The target was an Fe-S oxidoreductase from Microbacteriaceae.

Target sequence: MRLGTRWAFGSVPPVSVPAEMRERIAAAETAFTGDGANRHWTLTWLEGRPIAELDDGTVVRDTIVDAHDADEDW

Starting antibody Fv, with the heavy chain (HC) and light chain (LC) each numbered sequentially: VH: EVQLVQSGAEVKKPGSSVKVSCKASGGFSSYDDISWVRQAPGQGLEWMGAIFLGDGTANYAQKFQGRVTITADESTSTAYMELSSLRSEDTAVYYCARNNFMKGEAEYWGQGTLVTVSS VL: NFMLTQPHSVSESPGKTVTISCTRSSGSIGSDEVQWYQQRPGSAPTTVIYEDSNRASGVPDRFSGSIDSSSNSASLTISGLKTEDEADYYCQSSDVEKQVAIFGGGTKLTVL

Predicted structure:
């Protein structure tokens, strides 16, 4: 079963994409040096965390993982 | 070309367990998910759960939570579904379906495995 | 989780057009992708439509999928209906955030 959401590189991400990821997706597209034509993002959720991956292997995650590491330095 | 080949039909007694296999010719990728879907005689399709091969995370439909376990062995390109505490209403054809969510492609379905639960 | 509701059966004559609906009970139909499967008697399901409107390889262009936000539904449309199109048809969508797949109840298509 398809347990993800897919959209074209350069298109507005679907409403299901978390707001906190949209800026990181846009930044990743701006930094992309290849040909974005016919490239697609896929959003899925693994263990309650959103993951967006471009079909070249570029990954955008939420920032919660980094926040957990900072909490451990208390 | 990808084919999913499932294990053969089984006859089980109430209270026992069944483990159905699903082998992918051509192997698995870390972008694959494998779903298990069942269909009781004369009934519709019912999703049981799935495993994501990227990190081995399994998710289950609430109805089957606690009775179903979905696993995969990457070395043999085989996924498994185990259903425990079988009842007569678990009599169904069990399908596996493979989706690569990084590709704009249709899913591939296995041929189905009939599991009959009778006393 | 949401439910997907399909008519139990539809029928139409060869050469005509039929539309099978799939209505989502809660949340937006546009939030999560819709697939359509065909199942002929005694056979495994096969994918007809994926990602709302994309035809699977080998599926004739007389099959089309669409989304209607106003009715909160998806539709499978089969034009130029042929007797070989007699089958059960299932819509499927997922609660992607919860990683749960959901099937419609299925629709039996009869070609008279």
């Amino acid at each position: 079963m398809r347990l993800g959401t897919r959209w074209a590189f350069g298109s507005v991400p679907p409403v299901s994409v978390p707001a906190e990821m949209r800026e990181r997706i846009a930044a990743a597209e701006t930094a992309f040096t290849g040909d974005g034509a016919n490239r697609h993002w896929t959003l899925t959720w693994l263990e309650g965390r959103p993951i967006a991956e471009l079909d070249d292997g570029t990954v955008v995650r939420d920032t919660i993982v980094d926040a957990h590491d900072a909490d451990e330095d208390w | 070309e990808v084919q999913l080949v499932q294990s053969g039909a089984e006859v089980k007694k109430p209270g026992s367990s069944v483990k159905v296999s699903c082998k992918a010719s051509g192997g698995f990728s870390s972008y694959d998910d494998i779903s298990w879907v069942r269909q009781a005689p004369g009934q519709g399709l019912e999703w049981m759960g799935a495993i994501f091969l990227g990190d081995g995370t399994a998710n289950y439909a609430q109805k089957f939570q606690g009775r179903v376990t979905i696993t995969a062995d990457e070395s043999t390109s085989t996924a498994y579904m185990e259903l425990s505490s079988l009842r007569s209403e678990d009599t169904a054809v069990y399908y596996c379906a493979r989706n690569n969510f990084m590709k704009g492609e249709a899913e591939y379905w296995g041929q189905g495995t009939l599991v009959t639960v009778s006393s | 989780n949401f439910m997907l509701t399909q008519p139990h059966s539809v029928s139409e004559s060869p050469g005509k057009t039929v539309t099978i609906s799939c209505t989502r009970s809660s949340g937006s139909i546009g939030s999560d992708e819709v697939q359509w499967y065909q199942q002929r008697p005694g056979s495994a399901p096969t994918t007809v439509i994926y990602e709302d409107s994309n035809r699977a390889s080998g599926v004739p262009d007389r099959f089309s999928g669409s989304i209607d936000s106003s009715s909160n539904s998806a539709s499978l449309t089969i034009s130029g209906l042929k007797t070989e199109d007699e089958a059960d048809y299932y819509c499927q969508s997922s609660d992607v955030e919860k990683q749960v797949a959901i099937f419609g109840g299925g629709t039996k298509l009869t070609v008279l």

All structures and binding outcomes here came from a structure prediction model, and none was measured at the bench.

Trial 1, LC E33M + E97R, ranked worse than the starting design. LC Glu33 in CDR-L1 had formed a salt bridge with target Arg2, touched Thr5 and hydrogen-bonded to the Arg6 backbone, while LC Glu97 in CDR-L3 had rested against target Trp45. The variant could not be placed reliably, so its contacts were unknown. Losing the acid beside Arg2 was a plausible cost, though the edits were not separated.

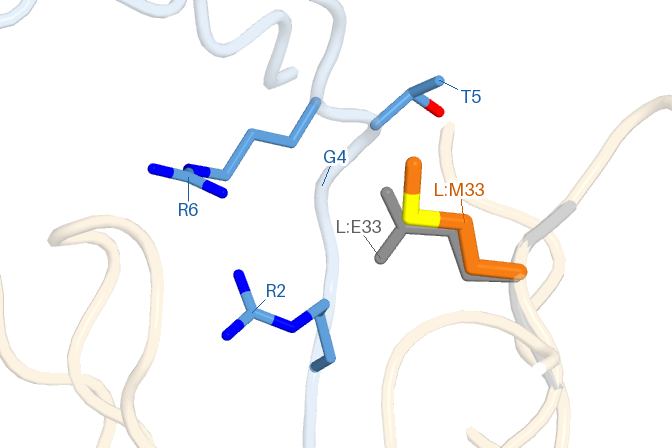
LC E33M overlaid on the earlier pose, with the old side chain in gray, the new one in orange, and target Arg2, Gly4, Thr5 and Arg6 in blue. Dashes in these pictures mark polar contacts in a single prediction; the discussion ignores those that don't recur across predictions.

Trial 2, HC Y31N, was predicted to bind more weakly than the start. The CDR-H1 tyrosine had both packed against target Glu53 and hydrogen-bonded to it. Asparagine can also donate a hydrogen bond, but it may have been too short to do both jobs. No dependable pose was available to check this.

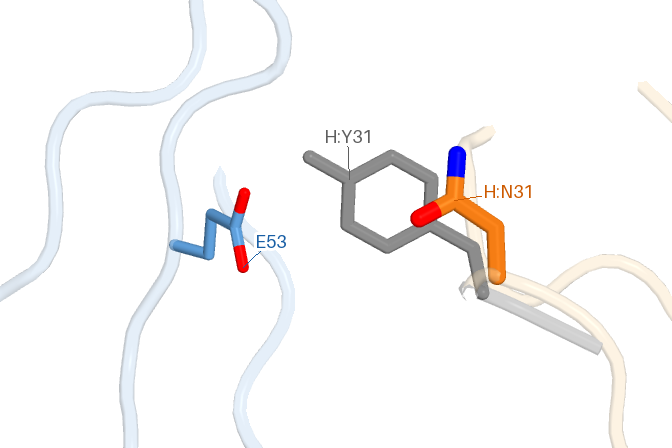
HC Y31N overlaid on the earlier pose, beside target Glu53.

Trial 3 combined HC N99Y + LC V96W and was computed to be strongly unfavorable. HC Asn99 in CDR-H3 had lain against target Met1 and Arg2, hydrogen-bonding to the latter, and LC Val96 in CDR-L3 had met target Leu3 and Gly4. The aromatic rings may have crowded the target's N-terminus, but the variant's placement was too uncertain to show it.

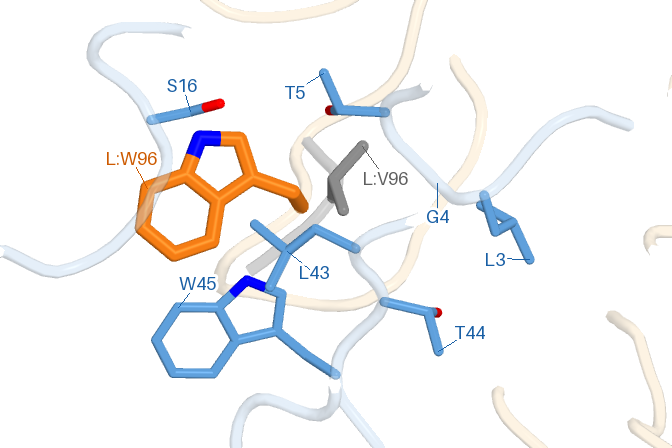
LC V96W overlaid on the earlier pose, near target Leu3, Gly4, Thr5 and Trp45.

In trial 4, HC Y31H + F101L ranked far better and replaced the start as the working design. HC His31 preserved the hydrogen bond and packing with target Glu53, which suggested that a polar ring suited this position. In CDR-H3, Leu101 kept the backbone hydrogen bond to target Thr42, added one to Arg2, and packed against Leu3 where phenylalanine had met Thr42 and Thr44. Some contacts with target Met1 and Arg2 were lost elsewhere. The smaller, more flexible leucine may have seated the loop better, but neither edit could be credited alone.

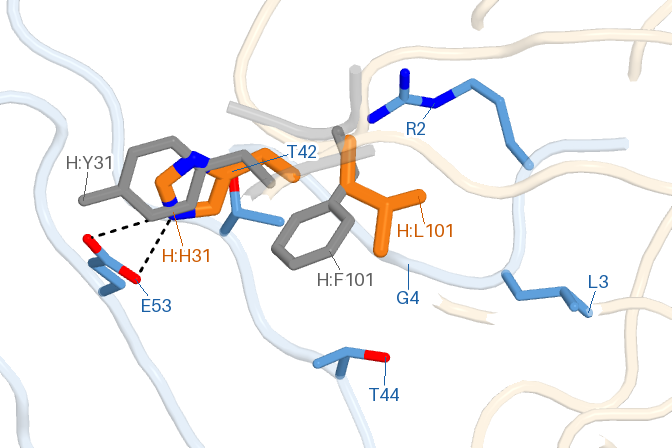
HC Y31H + F101L, with target Arg2, Leu3, Thr42, Thr44 and Glu53.

Trial 5, HC D55P + L101F, was predicted to bind much more weakly than the working design. In CDR-H2, Asp55 had touched target Leu46 and sat near the like charge of Glu47, whereas proline met Trp45. Phenylalanine at HC 101 packed against target Thr42 but lost the backbone hydrogen bond to it. The pose shifted, and HC His31 let go of target Glu53. Any relief from charge repulsion was apparently outweighed by this rearrangement.

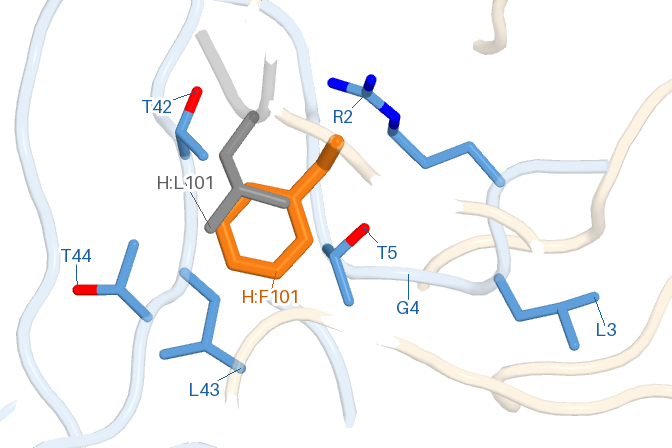
HC L101F, with target Arg2, Leu3, Thr42 and Thr44.

The single edit of trial 6, HC D33I, was expected to help and was carried forward. Aspartate at this CDR-H1 position had only grazed target Met1 and Leu3, while isoleucine packed against Leu3. HC Leu101 also gained packing with target Thr42 and Thr44, and HC Asp55 no longer sat close to target Glu47. The likely benefit was replacing a charge, which is costly to shield from water, with a hydrocarbon beside a nonpolar part of the target.

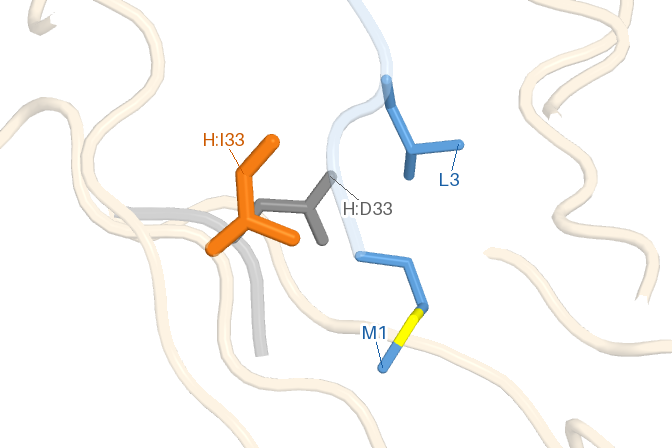
HC D33I, with target Met1 and Leu3.

Trial 7, HC G54I + HC D55Y + LC E97R, was predicted to bind more tightly, and all three edits entered the working design. HC Asp55 had by then only brushed target Leu46, but Tyr55 packed against Leu46 and Ile51 and hydrogen-bonded to Thr44. A ring tipped with a hydroxyl was a sensible match for that hydrophobic patch and its polar neighbor. HC Ile54 just reached target Glu53, where glycine had made no lasting contact, and LC Arg97 lay against target Trp45 as glutamate had. Elsewhere, HC Phe52 traded target Leu46 for Leu3. The contacts pointed to the tyrosine as the main contributor, but no variant isolated it.

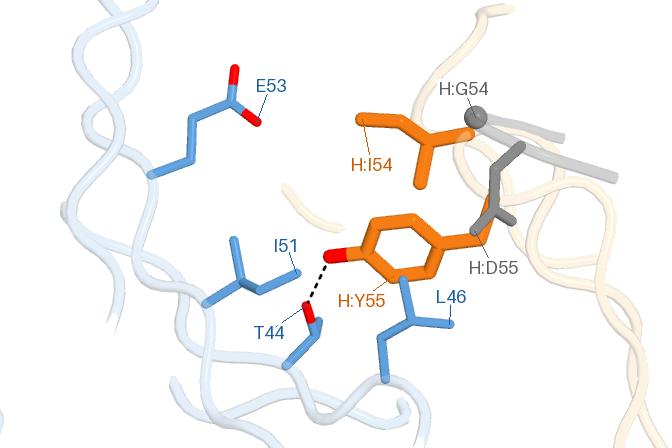
HC G54I + D55Y, with target Thr44, Leu46, Ile51 and Glu53.

For trial 8, HC N99W + HC K103Q + LC A101L, the computed effect was unfavorable. HC Trp99 left target Met1 and spread over Arg2, Gly4 and Arg6. HC Gln103 lost the backbone hydrogen bond that lysine had made to target Arg2, while LC Leu101 reached past Met1 to Arg2 and Leu3. HC Asn100 and Leu101 also lost their backbone bonds to target Arg2. Other bonds formed, but the extra bulk seemed to disturb the way CDR-H3 held that arginine.

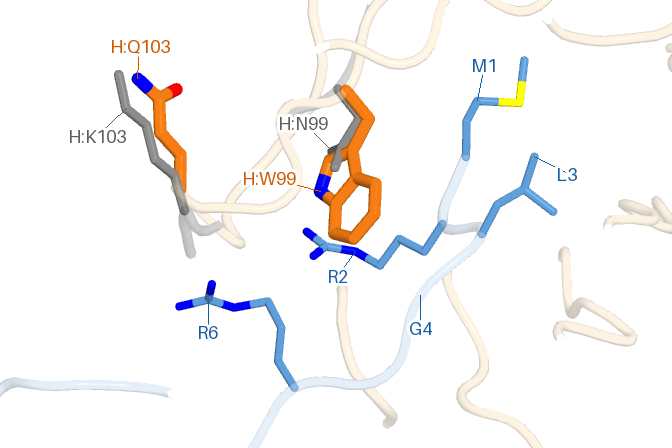
HC N99W + K103Q, with target Met1, Arg2, Gly4 and Arg6.

Trial 9, HC K103W + LC Q99M + LC V100W, ranked worse. In CDR-L3, Gln99 had hydrogen-bonded to the backbone of target Trp45, and methionine replaced that bond with packing against Leu3, Thr44 and Trp45. The tryptophans added little: HC 103 kept its backbone bond to target Arg2, and LC 100 still only skimmed Leu3. HC Asn99 and Asn100 meanwhile lost contacts with the target's N-terminus. The added hydrophobic surface apparently did not repay these losses.

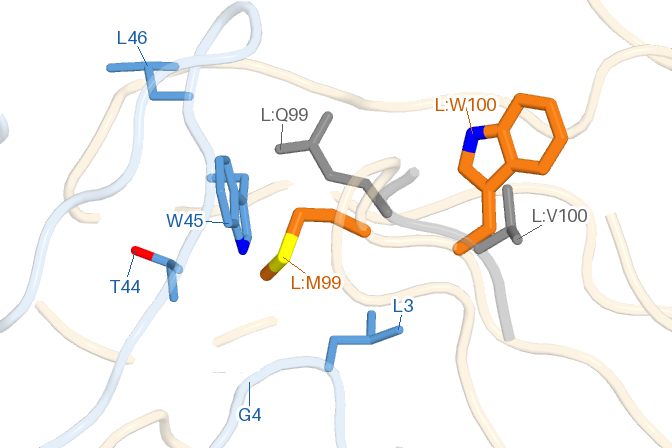
LC Q99M + V100W, with target Leu3, Thr44 and Trp45.

With HC F52W + LC Q92F + LC R97I, trial 10 was expected to hurt badly. Each position kept its target partner: Leu3 for HC 52 in CDR-H2, and Met1 and Trp45 for LC 92 and 97 in CDR-L3. Those contacts did not explain the drop. Nearby, new hydrogen bonds formed to the target Met1 backbone, but Arg2 lost its bonds to the HC Asn100 and Leu101 backbones and its packing with LC Glu33. The larger rings may have nudged the N-terminus out of position.

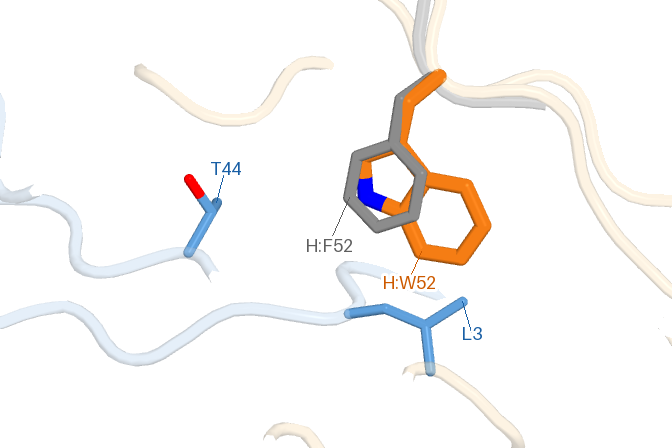
HC F52W, with target Leu3 and Thr44.

Trial 11 tested LC Q92K alone, and predicted binding weakened. Lysine still lay against target Met1, but HC Asn99 lost its packing with target Arg2, and LC Ser31 lost its backbone hydrogen bond to target Ser16. A positive charge was probably a poor fit in the pocket around a nonpolar methionine side chain.

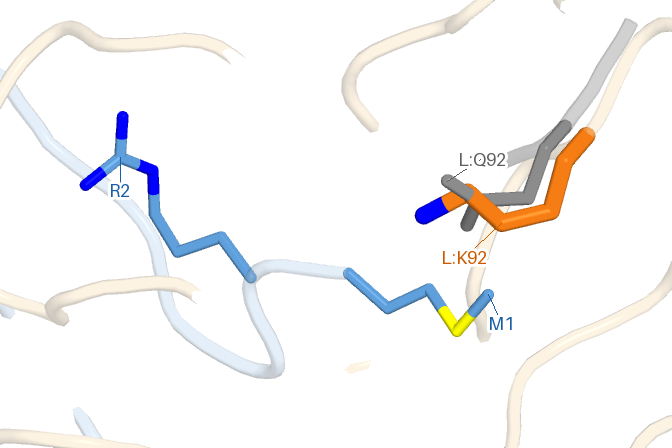
LC Q92K, with target Met1 and Arg2.

Trial 12, HC L101R + LC R97S, was computed to be unfavorable. HC Arg101 gained a salt bridge with target Glu53 and a hydrogen bond to Thr44, but gave up leucine's packing against Thr42 and Thr44 and its backbone bond to Arg2. HC His31 also lost its hold on target Glu53, so the new salt bridge seemed to displace an existing interaction. LC Ser97 stayed in contact with target Trp45, and its share of the result was unclear.

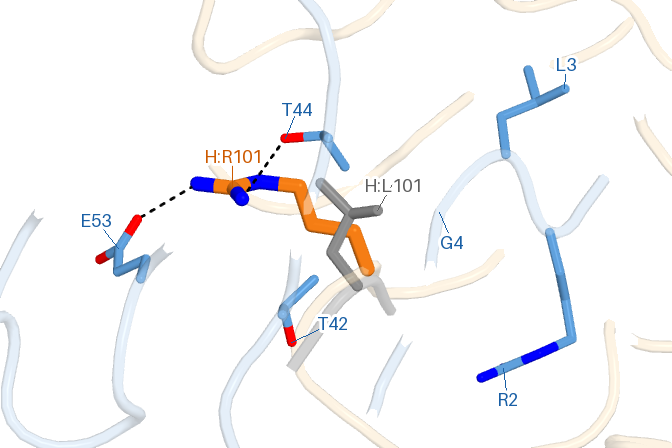
HC L101R, with target Arg2, Thr42, Thr44 and Glu53.

In trial 13, LC S31R ranked about level with the working design and was not kept. The CDR-L1 serine had made a backbone hydrogen bond to target Ser16, and arginine packed against that loop residue instead. The exchange appeared roughly even.

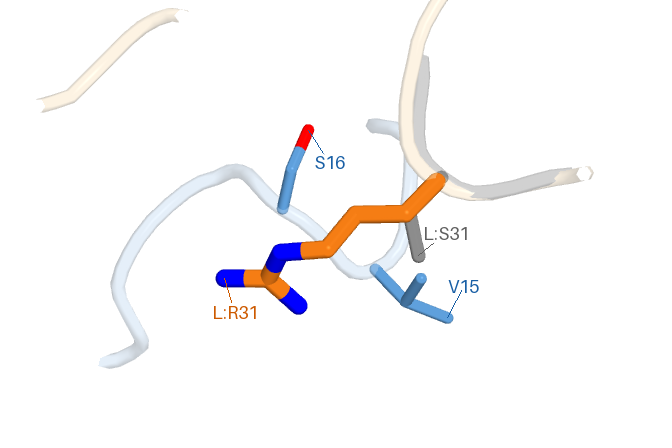
LC S31R, with target Val15 and Ser16.

Trial 14, HC L101D, was predicted to bind far more weakly. Aspartate abandoned target Thr42 and Thr44 for Arg2, Leu3 and Gly4, hydrogen-bonding to the backbones of the last two. HC His31 lost its packing with target Glu53, and HC Asn100 lost its backbone bond to target Arg2. As a single edit, this was the clearest evidence that HC 101 mattered. A short, charged side chain presumably paid to shed its water and could not cover the target strand as leucine had.

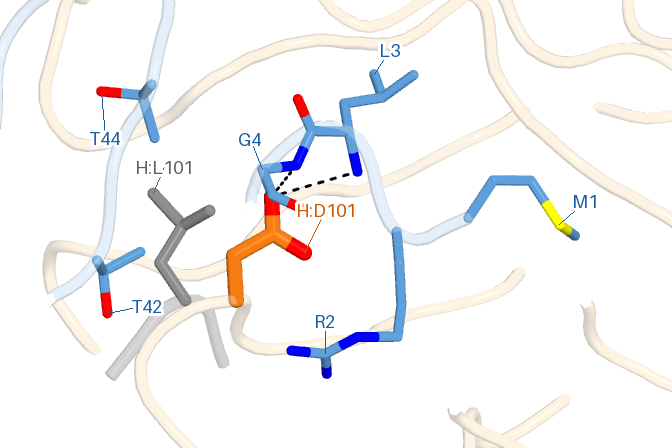
HC L101D, with target Arg2, Leu3, Gly4, Thr42 and Thr44.

Trial 15, LC S31N, was computed to be about neutral, so serine stayed. Asparagine lost the backbone hydrogen bond to target Ser16 and made only glancing contact with Val15 and Ser16. Together with the arginine variant, this suggested that the bond contributed little.

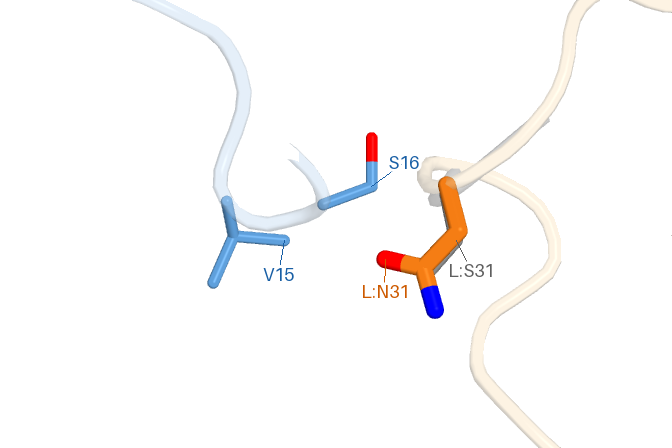
LC S31N, with target Val15 and Ser16.

The best design overall was the one from trial 7, carrying HC Y31H + D33I + G54I + D55Y + F101L and LC E97R. It ranked far better than the start, and its interface was predicted with confidence.

Final sequence: VH: EVQLVQSGAEVKKPGSSVKVSCKASGGFSSHDIISWVRQAPGQGLEWMGAIFLIYGTANYAQKFQGRVTITADESTSTAYMELSSLRSEDTAVYYCARNNLMKGEAEYWGQGTLVTVSS VL: NFMLTQPHSVSESPGKTVTISCTRSSGSIGSDEVQWYQQRPGSAPTTVIYEDSNRASGVPDRFSGSIDSSSNSASLTISGLKTEDEADYYCQSSDVRKQVAIFGGGTKLTVL

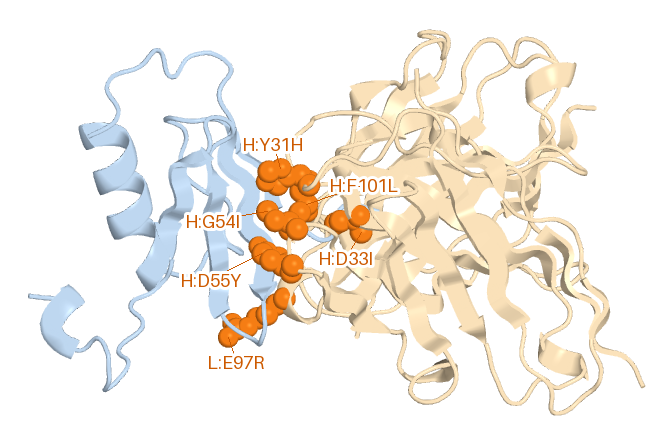
The whole final complex, with the target in pale blue, the binder in pale orange and the side chains that differed from the start as orange spheres.

The predictions favored a binder that enclosed the target's N-terminus without crowding it. Target Met1 sat among the uncharged side chains of HC Ser35, Val37, Asn99 and Trp109 and LC Gln92, Ala101 and Phe103, with HC Glu107 bonding to its backbone. Target Arg2 was held by the acids LC Glu33 and Glu51 and by the CDR-H3 backbone at HC 100, 101 and 103. Target Leu3 was best served by hydrophobic neighbors: HC Ile33, HC Phe52 and LC Val96.

Along the target's strands, the favored combination was a medium aliphatic residue at HC 101 over Thr42 and Thr44, with HC Met102 alongside, a hydrogen-bonding ring at HC 31 for Glu53, and tyrosine at HC 55 for Thr44, Leu46 and Ile51. LC Arg97 and Gln99 supplied packing and a hydrogen bond at target Trp45, while LC 31 tolerated both replacements tried.

The predictions argued against charge at HC 101, an acid at HC 33, lysine at LC 92 and asparagine at HC 31. Less certainly, because those edits came in groups, they also disfavored removing the acid at LC 33 or adding large rings around the target's first few residues. New contacts generally failed to pay off when they came at the expense of the hold on target Arg2 or Glu53.